# Mutating a minibinder against a PAS domain S-box protein

The target is a PAS domain S-box protein from Enterobacteriaceae, and the sequence used here may be a single domain of it.

Target sequence: MLDEMILLQLPDVLIVTDIQGKIIRWNEAATAFLGYSECDAKGHDLNLIIPPNLREAHWRGFHMAVTSGAMSHERAPVLTGMLHQEGQRVFAHLSFGLIKDKHDVVCAVVAVARPEQPRLT

The starting design is a helical minibinder of 72 residues: SRAREEVIDVAAKYAASNPDYYRLLQLAFRYIERRDTPALEELERLLRESGDREGAREFRRAIRRAVREARR

The two are predicted to dock like this:
Amino acid sequence: MLDEMILLQLPDVLIVTDIQGKIIRWNEAATAFLGYSECDAKGHDLNLIIPPNLREAHWRGFHMAVTSGAMSHERAPVLTGMLHQEGQRVFAHLSFGLIKDKHDVVCAVVAVARPEQPRLT
Amino acid sequence: SRAREEVIDVAAKYAASNPDYYRLLQLAFRYIERRDTPALEELERLLRESGDREGAREFRRAIRRAVREARR
Repeated sequence: MLDEMILLQLPDVLIVTDIQGKIIRWNEAATAFLGYSECDAKGHDLNLIIPPNLREAHWRGFHMAVTSGAMSHERAPVLTGMLHQEGQRVFAHLSFGLIKDKHDVVCAVVAVARPEQPRLT
Repeated sequence: SRAREEVIDVAAKYAASNPDYYRLLQLAFRYIERRDTPALEELERLLRESGDREGAREFRRAIRRAVREARR
């Protein structure tokens, strides 16, 4: 269906996790930005791409949002660091969303990221 | 930039004892980029409520450095 092709080929990074933070969707832009293929990324938790010093803070915010059903911050993008497969730190503006089922229960978390790119090229 | 990277790292360190990492970053960068004074006032309130004076000083220094860099 066209819907799946749109998600796969969205120009921004798209990552979806379950409520435990296990990666269940990883688009082509995510591979281009972070290096991991979809096969390599799916099934791992987000520690795969979170620099170690940011992990504790990330997971506290993640679990609070899932538990409460609401984001504690505005939906506007937030600049943060991510960990590339090759080991370097890369930066993107992240936006998060909570996916709720028809009973208004959080069932997934979506992250959309716009890589921070220099204008030199 | 290194200054913005430092803000991210310090915010994460500070938020380890406070649950609002993404909110801290939003407020900090709104001030750094747009001089959003209400955002700074809210950030200062959160820093005072935390009781971690050393962490708050470190965070303030990182923000000042990033403001200086953003002017360039």

The target's site combines a helical stretch (including Asn53, Leu54, Ala57 and His58), a loop (Ser72 to Pro77) and strands (Val78 to Met82, Arg89 to Phe96). The binder meets it mainly through helices 1 and 2. All structures and binding effects described here are computed predictions, and none has been measured.

Each trial mutates the best design so far, called the parent, and is compared with it. Among the residues named, those numbered below 50 are the binder's and the rest are the target's.

## Trial 1: p.Arg4Phe, p.Asp9Asn, p.Ala16Leu, p.Gln26Arg

Binder Arg4 rests on target Leu79 and forms a salt bridge with Glu116. Asp9 bonds to Asn53 and Arg89, while Ala16 grazes Glu56 and Arg60. Gln26 lies against His73, Glu74 and Val78 and hydrogen-bonds to the backbone of Glu74 and Ala76.

The variant ranks worse and cannot be placed reliably on the target. Lost charge pairing may contribute, but no mutation is isolated.

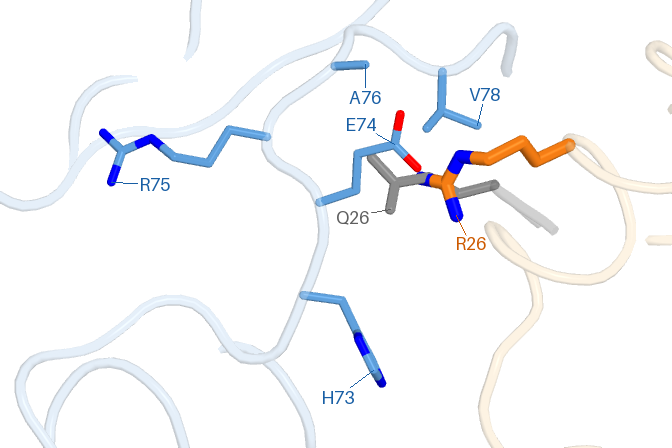
The p.Gln26Arg site beside target His73, Glu74 and Ala76, with the old side chain gray, the new one orange and target residues blue. Dashes in these pictures mark polar contacts in a single prediction; only those that persist from model to model count as bonds in the text.

## Trial 2: p.Ala12Asp, p.Ala16Ser

Ala12 in helix 1 sits against target Leu54, and loop residue Ala16 is peripheral.

The predicted effect is negative, with no dependable model of the complex. A plausible cause is the cost of pressing a charged aspartate against a leucine.

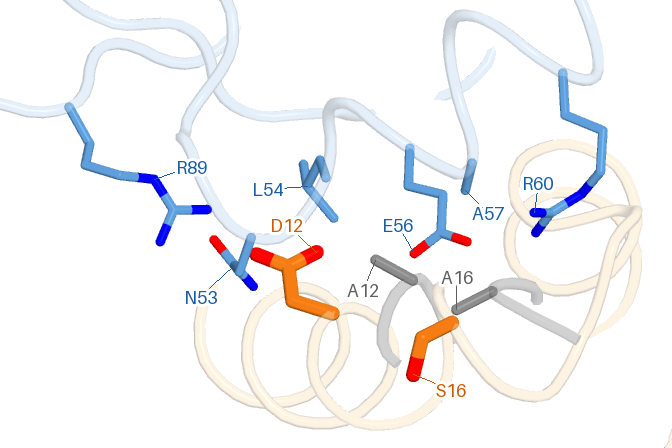
Mutations p.Ala12Asp and p.Ala16Ser near target Leu54, Glu56 and Arg60.

## Trial 3: p.Asp9Glu, p.Phe29Pro

Asp9 in helix 1 pairs with target Asn53 and Arg89, and Phe29 in helix 2 covers Leu79.

This variant is a poorer predicted binder whose placement is uncertain. Proline is a reasonable suspect, since it removes the aromatic ring and lacks the backbone hydrogen that helices use for bonding.

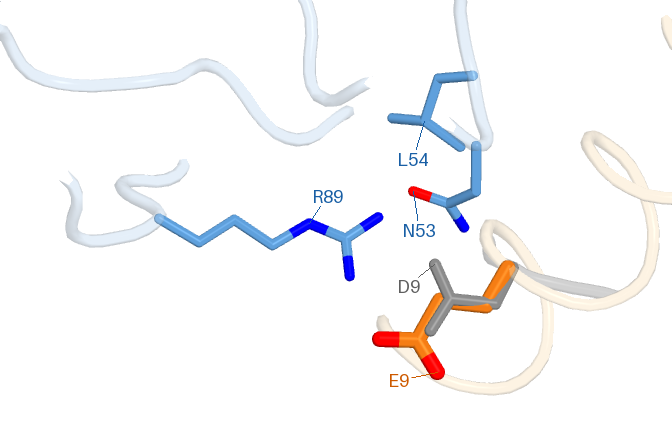
Mutation p.Asp9Glu, overlaid on the parent's pose, with target Asn53, Leu54 and Arg89.

## Trial 4: p.Asn18Asp

Asn18, in the loop joining helices 1 and 2, only brushes target Arg60.

The variant ranks about the same and is not kept. Aspartate is just as marginal, apparently forming no useful salt bridge. Elsewhere, Ala16 settles against Glu56 and Gln26 leaves His73.

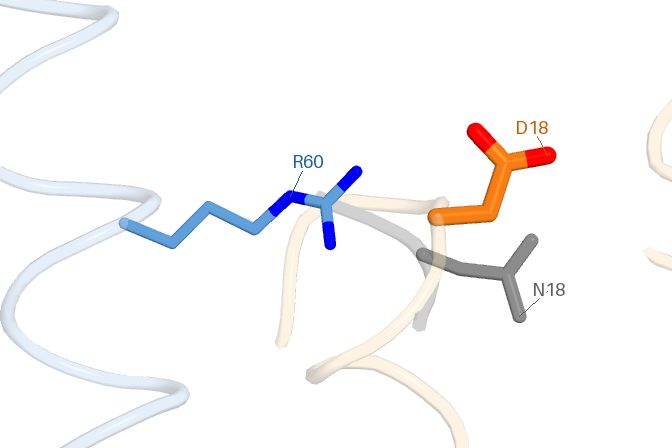
Mutation p.Asn18Asp with target Arg60.

## Trial 5: p.Asp9Lys, p.Tyr22Lys

Asp9 complements the charge of target Arg89. Tyr22 in helix 2 hydrogen-bonds to His58 and nestles against His73 and Phe96.

The predicted effect is negative, and no clear binding mode emerges. Lys9 might repel Arg89, while Lys22 would bring a charge into aromatic surroundings.

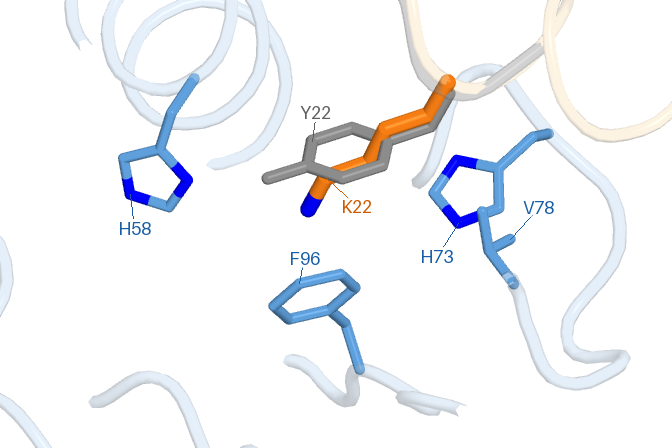
Mutation p.Tyr22Lys, overlaid on the parent's pose, among target His58, His73 and Phe96.

## Trial 6: p.Ile8Ser, p.Asp9Thr, p.Tyr21Trp, p.Tyr22Thr

Ile8 fits among target Leu54, Leu79, Thr80 and Phe91, next to Asp9 and its polar partners. Tyr21 touches Ala57 and hydrogen-bonds to Thr80, while Tyr22 reaches His58.

The variant ranks worse, without a trustworthy placement. Small polar residues at 8 and 22 probably leave gaps, though tryptophan could also crowd position 21.

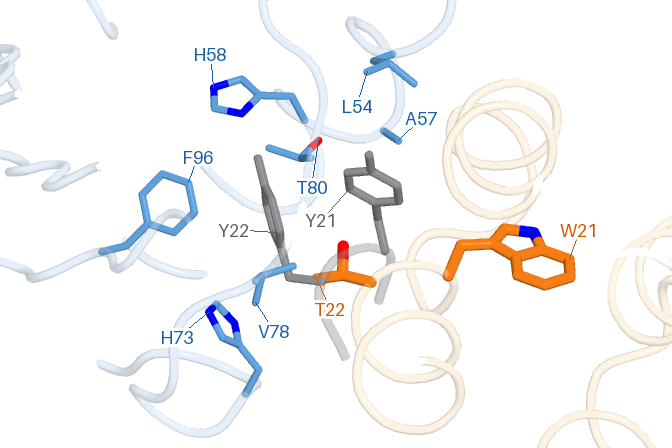
Mutations p.Tyr22Thr and p.Tyr21Trp, overlaid on the parent's pose, with target Ala57, His58, Thr80 and Phe96.

## Trial 7: p.Glu5Ser, p.Asp20Asn, p.Arg23Tyr, p.Gln26Lys

Glu5 pairs with target Arg89 and touches Phe91. The others face the target loop, where Asp20 hydrogen-bonds to Ser72, Arg23 skims the surface and Gln26 holds the backbone.

The result is a poorer predicted binder with unresolved contacts. Several simultaneous changes facing one loop may spoil the fit.

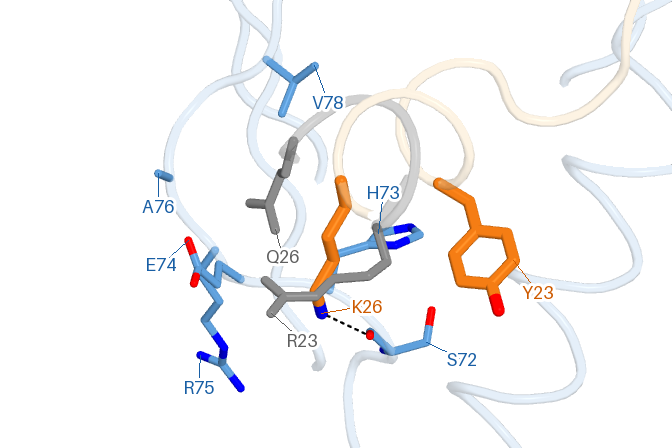
Mutations p.Gln26Lys and p.Arg23Tyr along target Ser72 to Ala76.

## Trial 8: p.Ile8Leu, p.Ser17Asp, p.Asn18Asp, p.Glu41Asp

Ile8 lies between target Leu54 and the strands. Ser17 and Asn18 scarcely reach Arg60, and Glu41 in helix 3 has no stable target contact.

The variant ranks worse, and its position on the target is unclear. Because p.Asn18Asp alone is neutral, suspicion falls on the others, perhaps the altered shape at position 8.

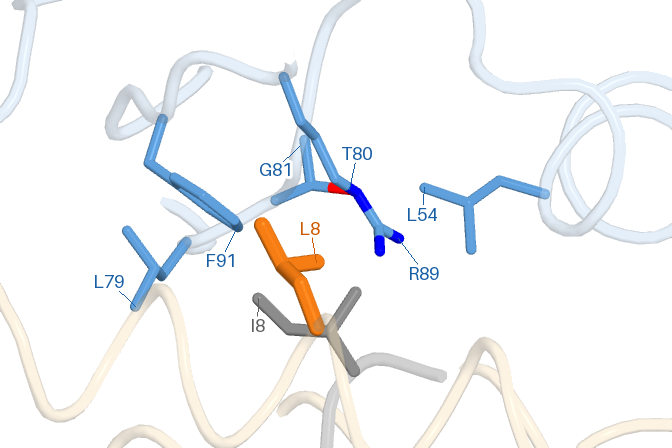
Mutation p.Ile8Leu, overlaid on the parent's pose, with target Leu54, Thr80 and Phe91.

## Trial 9: p.Ala12Arg, p.Asp20Val

Ala12 contacts target Leu54, and Asp20 bonds to Ser72.

The predicted effect is negative, with no reliable bound arrangement. Valine cannot make a side-chain hydrogen bond, and arginine, like aspartate earlier, may be too large and polar for position 12.

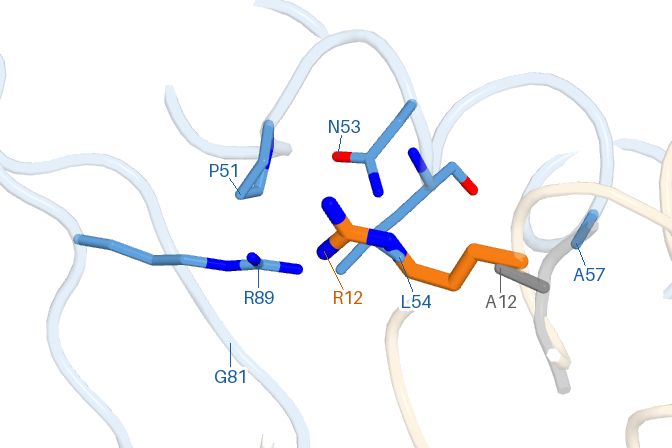
Mutation p.Ala12Arg, overlaid on the parent's pose, near target Asn53, Leu54 and Arg89.

## Trial 10: p.Gln26Glu

Gln26 hydrogen-bonds to the target backbone at Glu74 and Ala76 and also touches Val78.

The predicted effect is neutral, so the starting design remains the parent. Glu26 stays against His73 and Glu74 and keeps the Glu74 bond, but loses Ala76 and Val78 and brings like charges together. The glutamine's full set of contacts therefore seems dispensable.

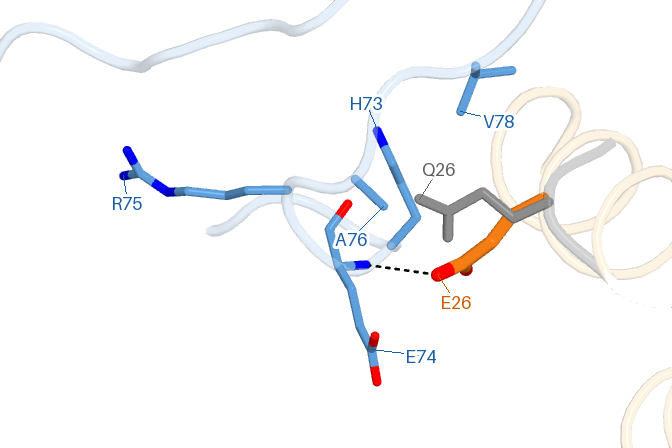
Mutation p.Gln26Glu with target His73, Glu74, Ala76 and Val78.

## Trial 11: p.Glu5Trp, p.Tyr21Phe

Glu5 in helix 1 forms a salt bridge with target Arg89 beside Phe91. Tyr21 in helix 2 touches Ala57 and bonds to Thr80.

The variant is a far better predicted binder and becomes the parent. Trp5 spreads across Gly81, Arg89, Val90 and Phe91, while Phe21 meets Leu54 and Ala57. Arg4 also gains Phe91, and Ile8 loses Leu79. Broad nonpolar packing seems to outweigh the lost polar bonds, with the side-chain-free Gly81 leaving room for a flat ring. Neither mutation can be credited separately.

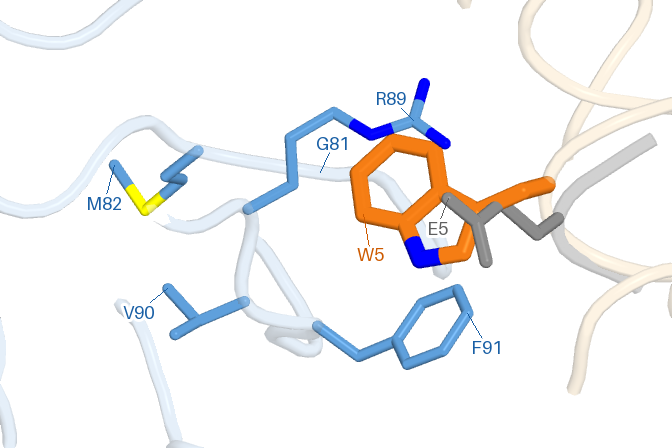
Mutation p.Glu5Trp with target Gly81, Met82, Arg89 and Phe91.

## Trial 12: p.Tyr22Gly, p.Leu25Val

In this parent, Tyr22 bonds to target His58 and contacts His73, Thr80 and Phe96. Leu25, one helical turn along, covers Val78 and Thr80.

The variant ranks far worse. Gly22 hardly reaches Val78, and Val25 retains only Val78. Trp5 trades Val90 for Pro51, Phe21 loses Leu54, and Gln26 loses its Ala76 bond. The smaller residues probably hollow out the interface, and glycine may also loosen the helix.

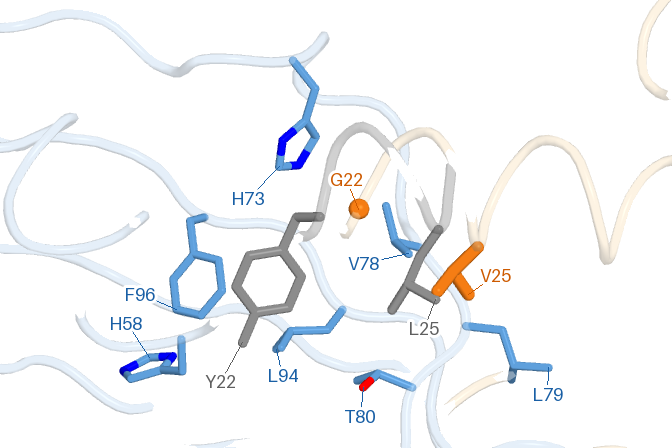
Mutations p.Tyr22Gly and p.Leu25Val with target His58, Val78, Thr80 and Phe96.

## Trial 13: p.Arg4Lys, p.Tyr22Leu

Arg4 lies on target Leu79 and Phe91 and pairs with Glu116. Tyr22 sits among His58, His73, Thr80 and Phe96.

The predicted effect is strongly negative. Lys4 reproduces the arginine's contacts, whereas Leu22 touches only Val78 and Phe96, and Trp5 loses Val90. This points toward the missing tyrosine ring and hydroxyl, although a cost from lysine cannot be excluded.

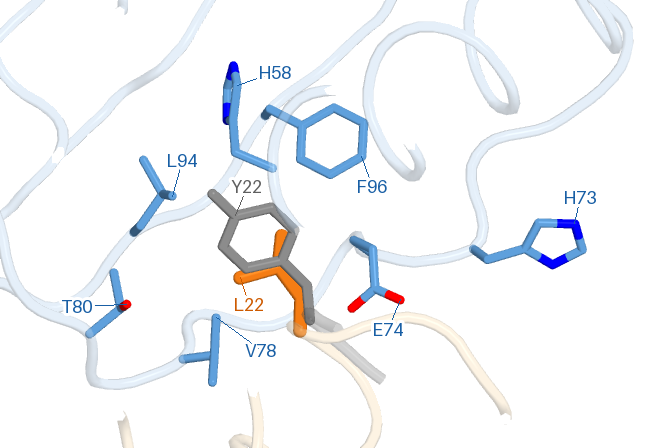
Mutation p.Tyr22Leu with target His58, His73, Val78 and Phe96.

## Trial 14: p.Ile8His

Ile8 makes nonpolar contact with target Leu54, Thr80 and Phe91.

The variant ranks better and is carried forward. His8 keeps those neighbors and adds hydrogen bonds to the backbone of Leu79 and Gly81. Elsewhere, Glu33 bonds to His93 and Trp5 loses Val90. Histidine likely helps by filling the space while satisfying polar groups on the strand, which neither isoleucine nor leucine can do and for which serine is probably too short.

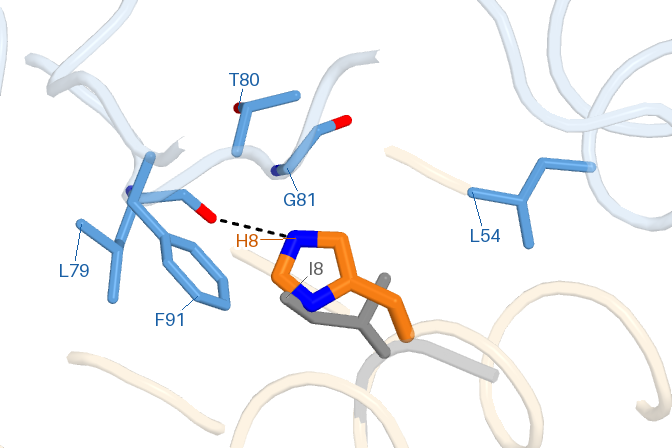
Mutation p.Ile8His with target Leu54, Leu79, Gly81 and Phe91.

## Trial 15: p.Asn18Asp, p.Arg23Gly, p.Arg35Gly, p.Leu40Arg

Arg23 in helix 2 leans on target His73. Loop residues Asn18 and Arg35, and Leu40 in helix 3, make no lasting target contact.

The predicted effect is positive, and all four mutations enter the parent. Asp18 and Gly23 merely graze Ser72 and His73, respectively, while Gly35 and Arg40 remain off the interface. The Asp20 backbone gains a bond to Ser72, Glu33 meets Leu79, and Gln26 loses its packing against Glu74. These small shifts do not clearly explain the gain.

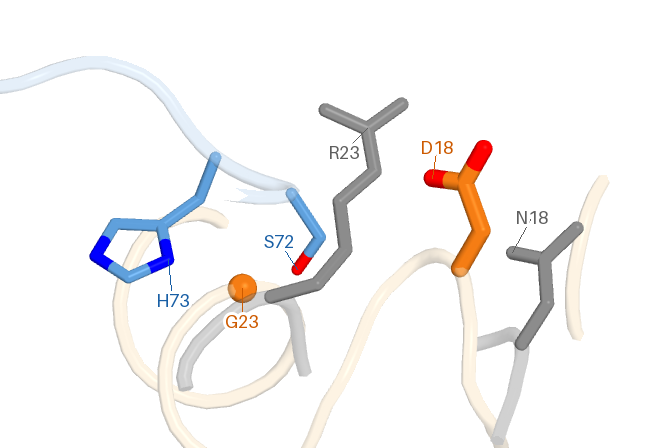
Mutations p.Arg23Gly and p.Asn18Asp near target Ser72 and His73.

## Trial 16: p.Ser17Gly, p.Gly23Arg

Ser17 lightly touches target Met64 and Ser72, as Gly23 does His73.

The ranking is essentially unchanged, and the parent stays. Arg23 regains His73, the Asp20 backbone bond disappears, and Glu33 approaches the like-charged Glu116. Restoring arginine at no evident cost suggests that Gly23 does not account for the preceding gain.

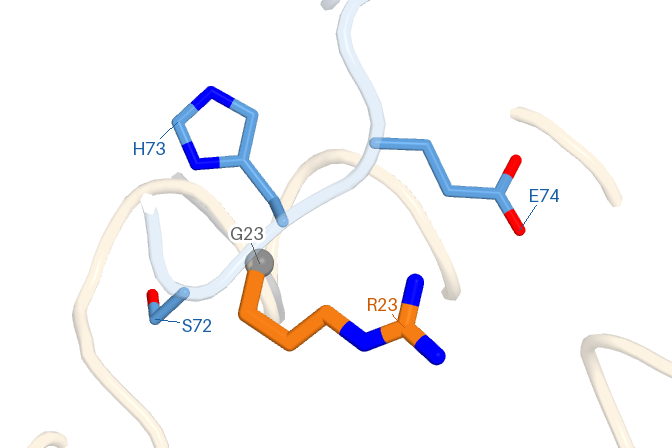
Mutation p.Gly23Arg beside target Ser72, His73 and Glu74.

## Trial 17: p.Arg48Glu

Arg48 in helix 3 has no consistent contact with the target.

The variant is a comparable predicted binder and is not adopted. Glu48 is also off the interface. The Asp20 backbone bond and the contact between Glu33 and Leu79 both vanish, so they probably matter little.

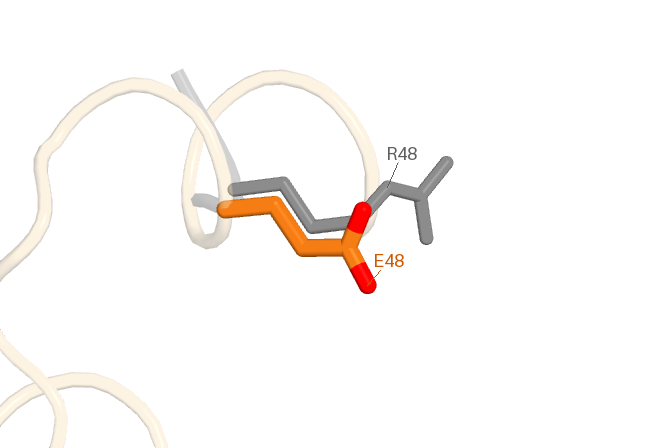
Mutation p.Arg48Glu, with no target residue near enough to draw.

## The final design: p.Glu5Trp, p.Ile8His, p.Asn18Asp, p.Tyr21Phe, p.Arg23Gly, p.Arg35Gly, p.Leu40Arg

The best design comes from trial 15 and retains the mutations of trials 11 and 14. It ranks far better than the start, and its interface is predicted with confidence.

Final sequence: SRARWEVHDVAAKYAASDPDFYGLLQLAFRYIERGDTPAREELERLLRESGDREGAREFRRAIRRAVREARR

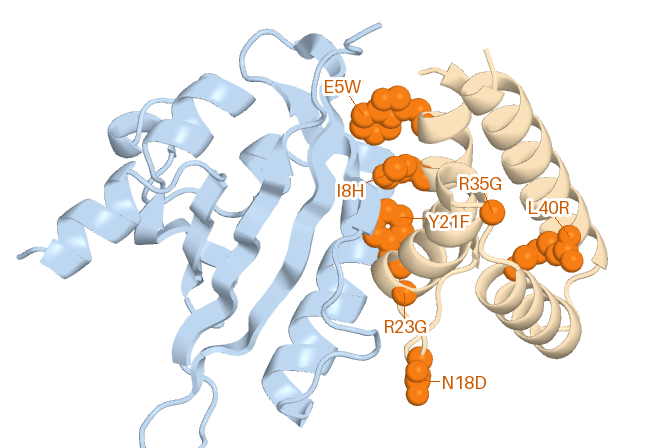
The whole final complex, with the target pale blue, the binder pale orange and side chains that differ from the start as orange spheres.

## What this target wants from a binder

On binder helix 1, the predictions favor rings against the target's strands. Trp5 covers Pro51, Gly81, Met82, Arg89 and Phe91, although its benefit is seen only together with Phe21. His8, the one gain traced to a single mutation, combines packing with backbone hydrogen bonds. Around them, Arg4 pairs with target Glu116, Asp9 bonds to Asn53, and a small Ala12 fits against Leu54.

On helix 2, they favor a nonpolar ring at 21, facing target Leu54 and Ala57, and tyrosine at 22, bonding to His58 beside His73 and Phe96. Hydrophobic Leu25 and Phe29 cover Val78 and Leu79. Polar residues complete the edge: Asp20, Gln26 and Arg30 engage the target loop, with glutamate tolerated at 26, and Glu33 reaches His93.

The predictions argue against smaller or charged residues at 22, charges at 12 and proline within helix 2. Every variant that replaces Asp9 also ranks worse. Each of these cautions rests on combined mutations, and the case for keeping Tyr22 is the strongest.